A loop tryptophan, with leucine and phenylalanine side chains for company, marked the binding site on the target, an SRPBCC domain-containing protein from a Tissierellia bacterium. Nothing was measured here: all structures and binding outcomes came from computational prediction.

Target sequence: MNQVILKQFDVMSDQSLVFKYFIEEDKLREWLCYEAVTDPYVDGRYELYWEPDEDHQNSTEGCRITVFEKPYLIAFDWKGPRSLDAIMNQGDPLTHVSVMLYPLAGDRTRLILQHSGFGEGEDWQRARMFFNQAWELALQRLVKLFEK

Starting minibinder, 64 residues: MSEEERNEALRRLLERYVEAVEAVERVLDELEARGLMDERLRRFRRRVFSKLISFMPMVYARRR

The two are predicted to dock like this:
Amino acid sequence: MNQVILKQFDVMSDQSLVFKYFIEEDKLREWLCYEAVTDPYVDGRYELYWEPDEDHQNSTEGCRITVFEKPYLIAFDWKGPRSLDAIMNQGDPLTHVSVMLYPLAGDRTRLILQHSGFGEGEDWQRARMFFNQAWELALQRLVKLFEK
Amino acid sequence: MSEEERNEALRRLLERYVEAVEAVERVLDELEARGLMDERLRRFRRRVFSKLISFMPMVYARRR
Repeated sequence: MNQVILKQFDVMSDQSLVFKYFIEEDKLREWLCYEAVTDPYVDGRYELYWEPDEDHQNSTEGCRITVFEKPYLIAFDWKGPRSLDAIMNQGDPLTHVSVMLYPLAGDRTRLILQHSGFGEGEDWQRARMFFNQAWELALQRLVKLFEK
Repeated sequence: MSEEERNEALRRLLERYVEAVEAVERVLDELEARGLMDERLRRFRRRVFSKLISFMPMVYARRR
């Protein structure tokens, strides 16, 4: 059983601009989340919110950047909706996302996203299925931004 | 209704919801190309997608 989510997309833009879409709050709001609070350095915040109200049922509040190598690599901790608190949001450890960018000819960028740290068991398998589809939907939106 | 029937109904609902979000976003893309997007509509676009993402865990939740 594959316990890792792996996504690969080619984006029709240079890697410096693509990298900004993973760290700049206004750019994150264009494709991934409703609101974002980020600090662009290791141990900076990586707090994304999918709901506008204060009840934050789905956010990465408390997550931090673990790797920051502009414009090649950014990685951060991850959390899921509060319905998954029992298995993944306890910090023991959190799941983790890494995004690698490779330059391609013609001012294109290959993006590889890995989301890892999913445990075993049915609840974790269901969580991984949710995140797999959620990442696919979000990353397709990101790619579309550069194909206009 | 059996658990299998309910799960299938939820998967169909999610499929339709994804399709509806995509249709809404195509209209918003047309508005953007014509210079007709404003901040209220941009917030709406963000909310539409974010709400879909917040709904999806229901489809994947285990029932006992």

The binder's second helix laid Phe49, Ile53, Met56, Pro57 and Tyr60 along a largely nonpolar target surface that included Leu32, Trp50, Phe130 and Leu137. From its first helix, Glu25 and Asp29 formed salt bridges with target Arg141 and Lys144. Each step edited the parent, meaning the best design so far.

The first step combined S50V, M56I and Y60W, and the variant showed greatly reduced predicted binding. In the parent, Ser50 hydrogen-bonded to the backbone of target Tyr34, while Met56 and Tyr60 lay against target Phe130. The variant docked differently, with Val50 at target His96, Ile56 at target Leu73 and Trp60 grazing target Tyr72. No single edit could be blamed for the move.

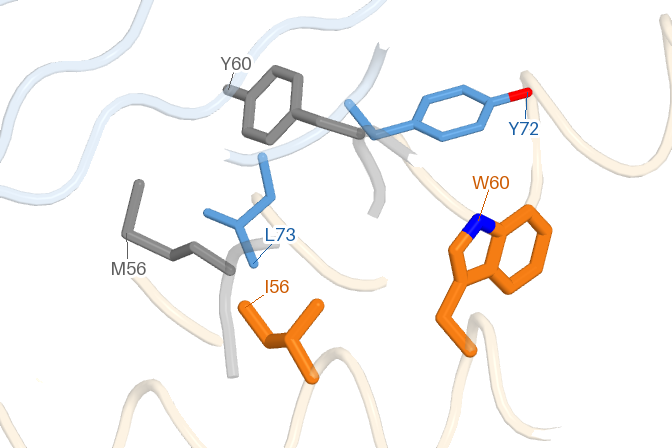
M56I and Y60W near target Tyr72 and Leu73, with the old binder laid onto the new pose, old side chains in gray, new ones in orange and target residues in blue. The close-ups each come from a single predicted structure, whose polar contacts are dashed; the description keeps to bonds found in a majority of the models.

The predicted effect of E25D, judged against the parent, was neutral. Aspartate is one carbon shorter than glutamate but still paired with target Arg141, suggesting some slack in this salt bridge. The parent kept Glu25.

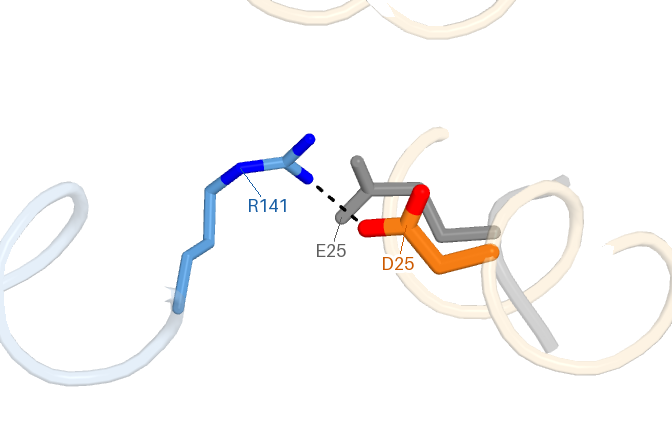
E25D beside target Arg141.

Next came R6I, S50A and P57A, and this variant was predicted to bind tighter than the parent. Binder position 6 had no consistent target contact before or after. Ala50 gave up the serine's hydrogen bond but stayed against target Trp50, and Ala57 retained the proline's contacts with target Pro81 and Phe130. Binder Ile53 now reached Phe130 too, and binder Arg63 paired with target Asp123, though close to the like-charged Arg126. Alanine suits a helix better than serine or proline, which may have helped, but the edits were not tested separately. All three were carried forward.

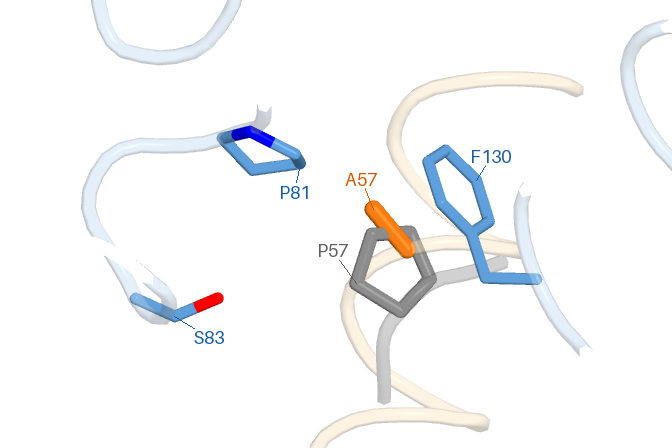
P57A with target Pro81, Ser83 and Phe130.

The binder with E25D, R43K and F49W was modelled as comparable to the new parent. Asp25 held the salt bridge, and Lys43, like the arginine, only brushed target Tyr34. Trp49 occupied the phenylalanine's place among target Leu32, Leu137, Ala138 and Arg141, adding a hydrogen bond to the Leu32 backbone. Other contacts came and went, including a loss between binder Ile53 and target Ala134. There seemed to be room for a larger ring, but the edits were not kept.

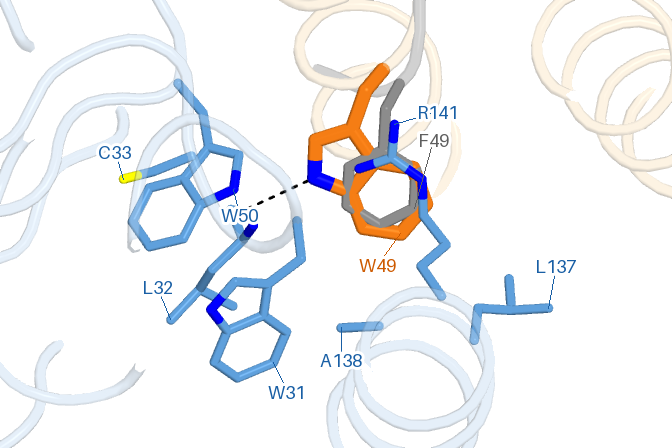
F49W among target Leu32, Trp50, Leu137, Ala138 and Arg141.

The L14H, I53Y and M56S variant showed sharply reduced binding in the prediction and could not be placed reliably on the target. Binder Leu14 had only skimmed target Gln133, but Ile53 and Met56 had together covered target Trp50, Phe130, Ala134 and Leu137. A bulky tyrosine may have crowded this patch, while a small, polar serine may have left it uncovered.

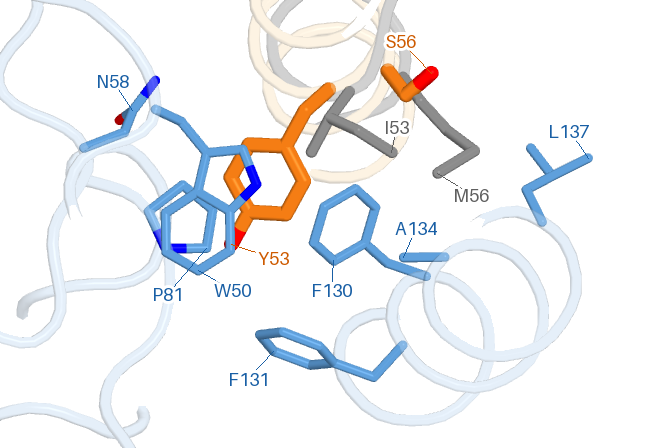
I53Y and M56S with target Trp50, Phe130, Ala134 and Leu137.

The computed effect of R46F, R47L and R63H was a large reduction in binding relative to the parent. Binder Arg46 had hydrogen-bonded to the backbone of target Tyr34, Arg47 had rested on target Tyr34 and Pro52, and Arg63 had paired with target Asp123. The replacements lacked arginine's reach and permanent charge, but without a trustworthy pose the cause remained uncertain.

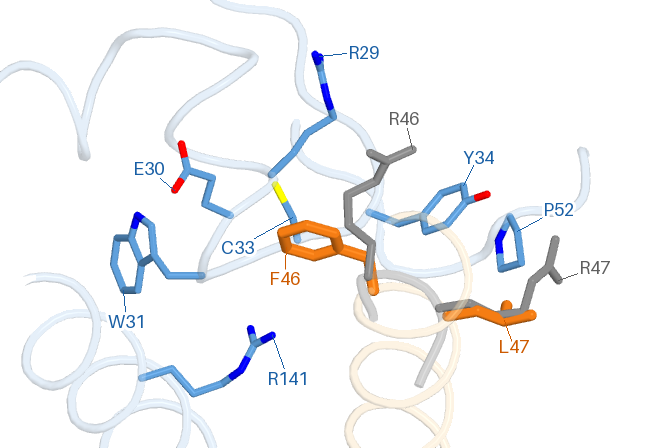
R46F and R47L, laid onto the parent's pose, near target Arg29, Tyr34 and Pro52.

With R46Q, A50M and Y60M, the variant was expected to bind far more weakly than the parent. No dependable docking emerged. Methionine may have been too long for the place where binder Ala50 met target Trp50. The step also removed the Arg46 side chain and the Tyr60 ring, which had lain on target Met129 and Phe130, so several explanations were possible.

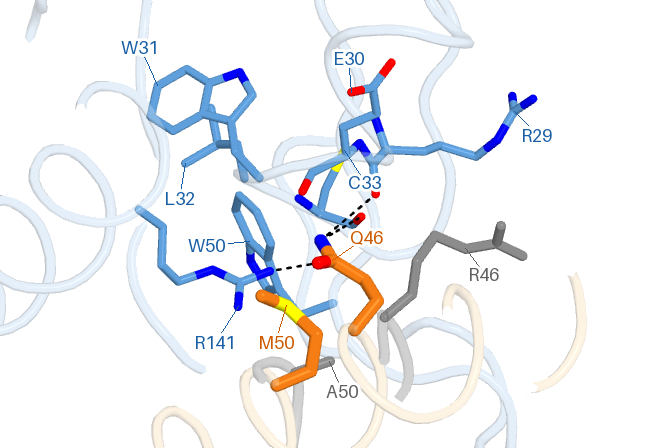
R46Q and A50M near target Arg29, Leu32, Cys33 and Trp50.

A binder carrying R43K, S54N and A57G came out comparable to the parent in predicted binding. Lys43 remained at the fringe of target Tyr34. Asn54 kept the serine's hydrogen bond to target Glu51 and added bonds to target Asn58 and the Trp50 backbone. Gly57 traded packing against target Pro81 and Phe130 for a backbone hydrogen bond to Ser83. Gains and losses may have cancelled, and the parent stayed.

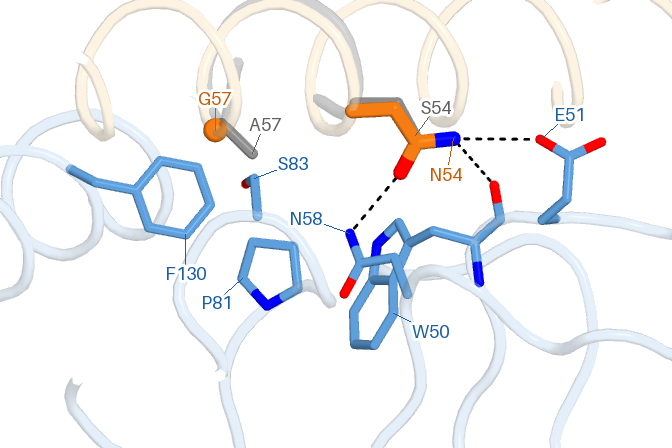
S54N and A57G with target Trp50, Glu51, Asn58, Pro81, Ser83 and Phe130.

The A57R variant showed much poorer predicted binding, with no reliable pose. The parent's alanine had fitted a methyl group against target Pro81 and Phe130. Since proline and glycine had also been accommodated there, arginine was probably too large, and its charge ill suited to those nonpolar neighbours.

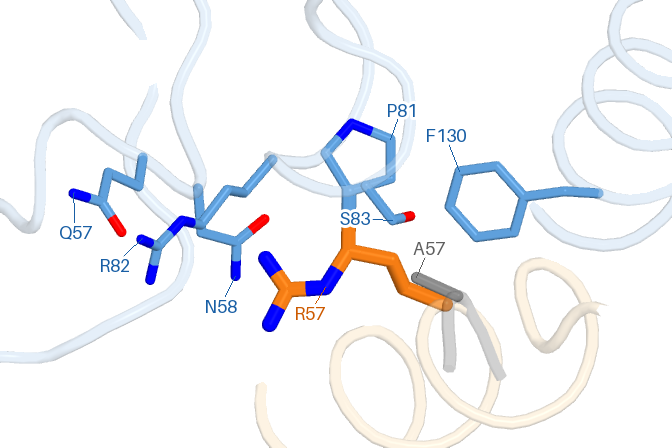
A57R near target Pro81, Arg82, Ser83 and Phe130.

Judged against the parent, L14F, F49L and Y60F together brought a large drop in modelled binding. The variant's placement was uncertain, leaving only the old contacts as a guide. Leucine at 49 would offer less surface to target Leu32 and Leu137, and phenylalanine at 60 lacked the hydroxyl that probably bonded to target Gln133. Added bulk at the peripheral binder position 14 could also have contributed.

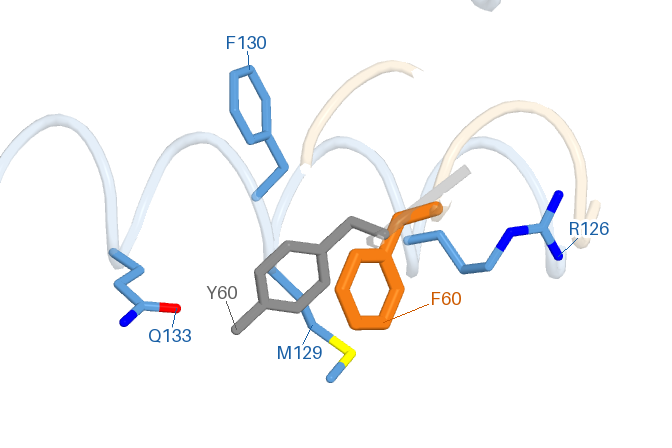
Y60F, laid onto the parent's pose, with target Arg126, Met129, Phe130 and Gln133.

The next step made R46A alone, and the variant was predicted to bind more weakly than the parent. Alanine still touched target Tyr34 but lost the hydrogen bond to its backbone and the contact with target Arg29. Binder Arg43 picked up contacts with Tyr34, while Phe49 came away from target Leu32. Arg46 apparently contributed more through bonding and packing than it cost by lying near the positive Arg29.

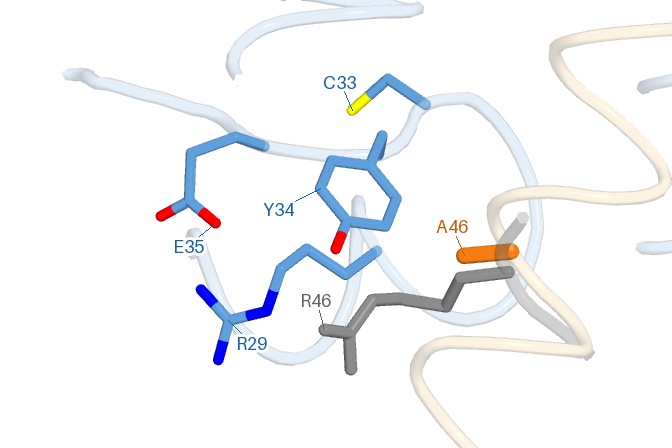
R46A with target Arg29, Cys33, Tyr34 and Glu35.

The binder with R63K was a match for the parent in the prediction. Lysine, in the binder's tail, still leaned on target Arg126, but both the salt bridge to target Asp123 and the close approach of like charges disappeared. These may have offset each other, or mattered little at the edge of the site. The edit was not kept.

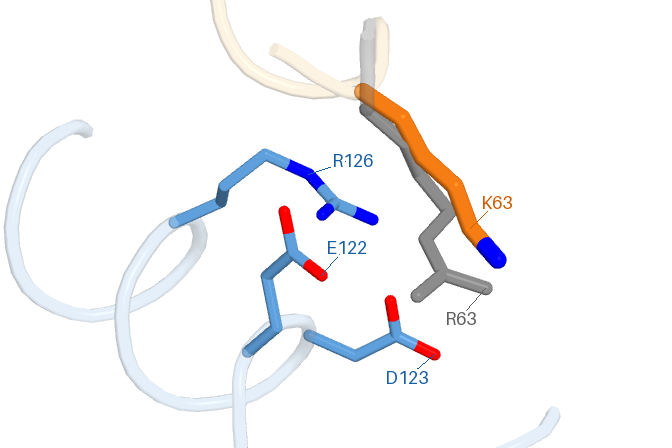
R63K near target Glu122, Asp123 and Arg126.

The K51F variant showed greatly reduced computed binding. Binder Lys51 had lightly touched target Pro52 and Asp53, whereas phenylalanine found no lasting partner. Binder Val18, Arg47 and Arg63 also lost their packing against target Leu137, Pro52 and Arg126, respectively. A positive charge plausibly suited this acidic loop, though so light a contact did not explain so large a loss.

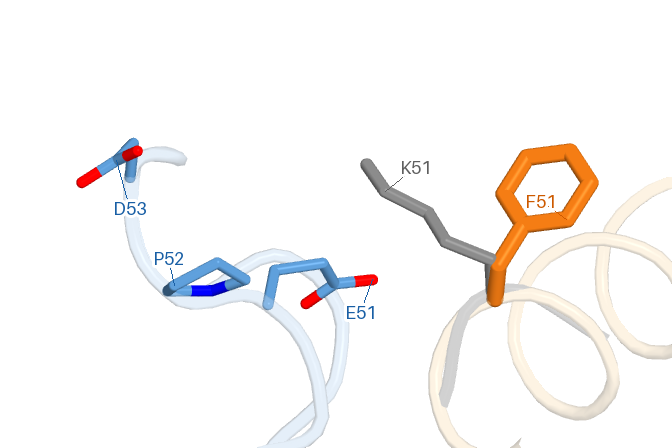
K51F beside target Glu51, Pro52 and Asp53.

The predicted effect of E25Q, R45P and A57V was a steep fall from the parent, and no convincing complex formed. Gln25 removed the charge that had paired with target Arg141. Pro45 removed a like charge near that same arginine but probably disrupted the binder's second helix, and the branched Val57 may have crowded target Pro81 and Phe130.

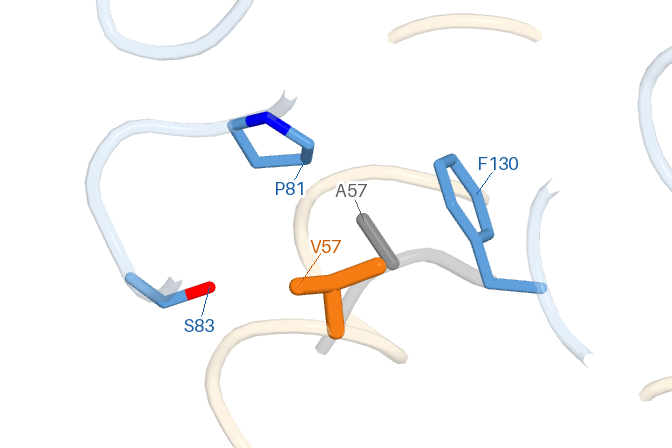
A57V, laid onto the parent's pose, with target Pro81, Ser83 and Phe130.

E25D was then tried alone on the current parent, and the two were predicted to bind about equally. The salt bridge to target Arg141 again survived, although binder Arg47 slipped off target Pro52. Either acid seemed to serve, and Glu25 stayed.

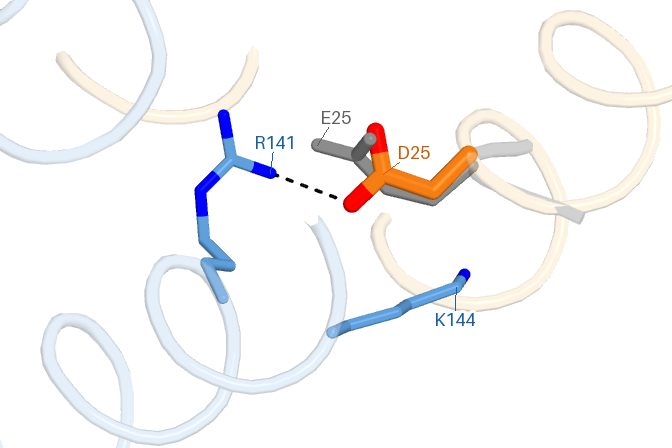
E25D with target Arg141 and Lys144.

The binder with L14F, K51H and I53P was modelled as far weaker than the parent, without a credible pose. Proline replaced the isoleucine that had met target Trp50, Phe130 and Ala134, and it cannot donate a helical backbone hydrogen bond. That was a plausible cause, but binder positions 14 and 51 had also been edited in earlier steps that fared badly.

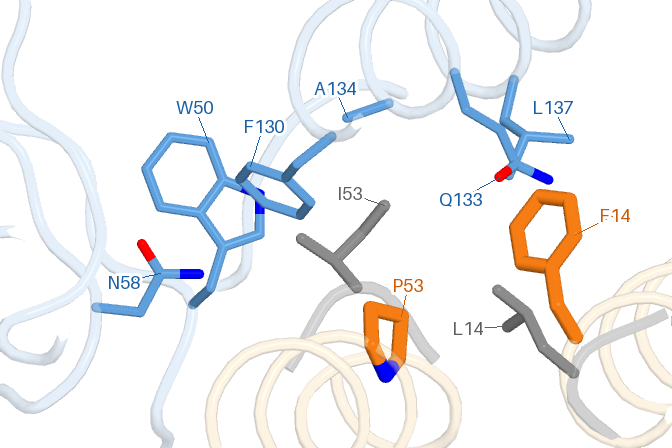
I53P and L14F, laid onto the parent's pose, near target Trp50, Phe130, Gln133 and Ala134.

The S54N variant showed improved predicted binding and became the parent. Where serine had hydrogen-bonded to target Glu51, the longer asparagine, whose amide can both donate and accept, bonded to target Asn58 and the Trp50 backbone. Binder Arg46 also gained a salt bridge with target Glu35. The same edit had brought no net gain alongside R43K and A57G, suggesting that one or both had masked its benefit.

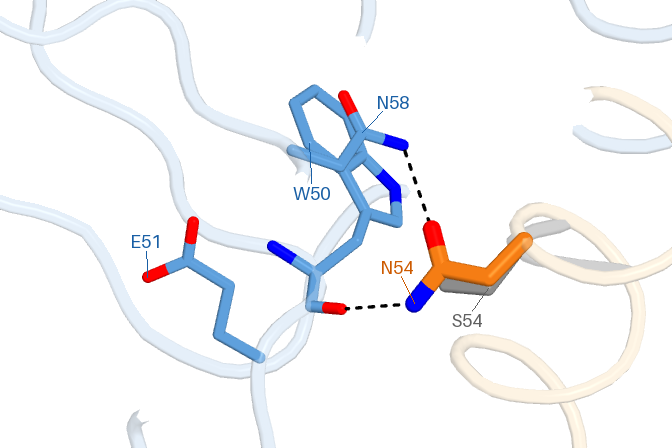
S54N with target Trp50, Glu51 and Asn58.

The best design overall carried R6I, S50A, S54N and P57A. It was predicted to bind far better than the starting design, through a confidently modelled interface.

Final sequence: MSEEEINEALRRLLERYVEAVEAVERVLDELEARGLMDERLRRFRRRVFAKLINFMAMVYARRR

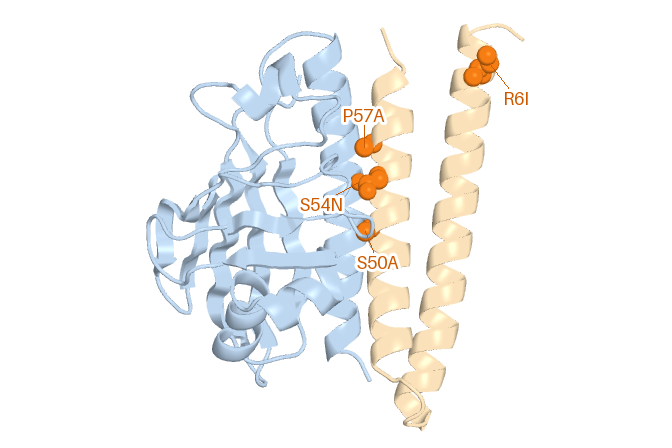
The final complex, with the target in pale blue, the binder in pale orange and the side chains changed by R6I, S50A, S54N and P57A as orange spheres.

For this target, the predictions favored an unbroken helix with a nonpolar face: an aromatic ring at binder position 49, Ile53 and Met56 over the central patch, and Tyr60 against target Met129 and Phe130. They favored alanine at binder positions 50 and 57, although those edits arrived together with R6I. Single edits supported Asn54 for hydrogen bonding to the target's Trp50 loop, Arg46 for reaching the target's Tyr34 backbone, and Lys51 beside target Asp53. On the first helix, Val18 covered target Leu137, either acid at 25 paired with target Arg141, and Asp29 met target Lys144. The predictions argued against a long, charged side chain at 57, phenylalanine at 51 and shortening Arg46 to alanine. Less directly, they warned against proline at 45 or 53 and against trading the nonpolar face for smaller or more polar side chains.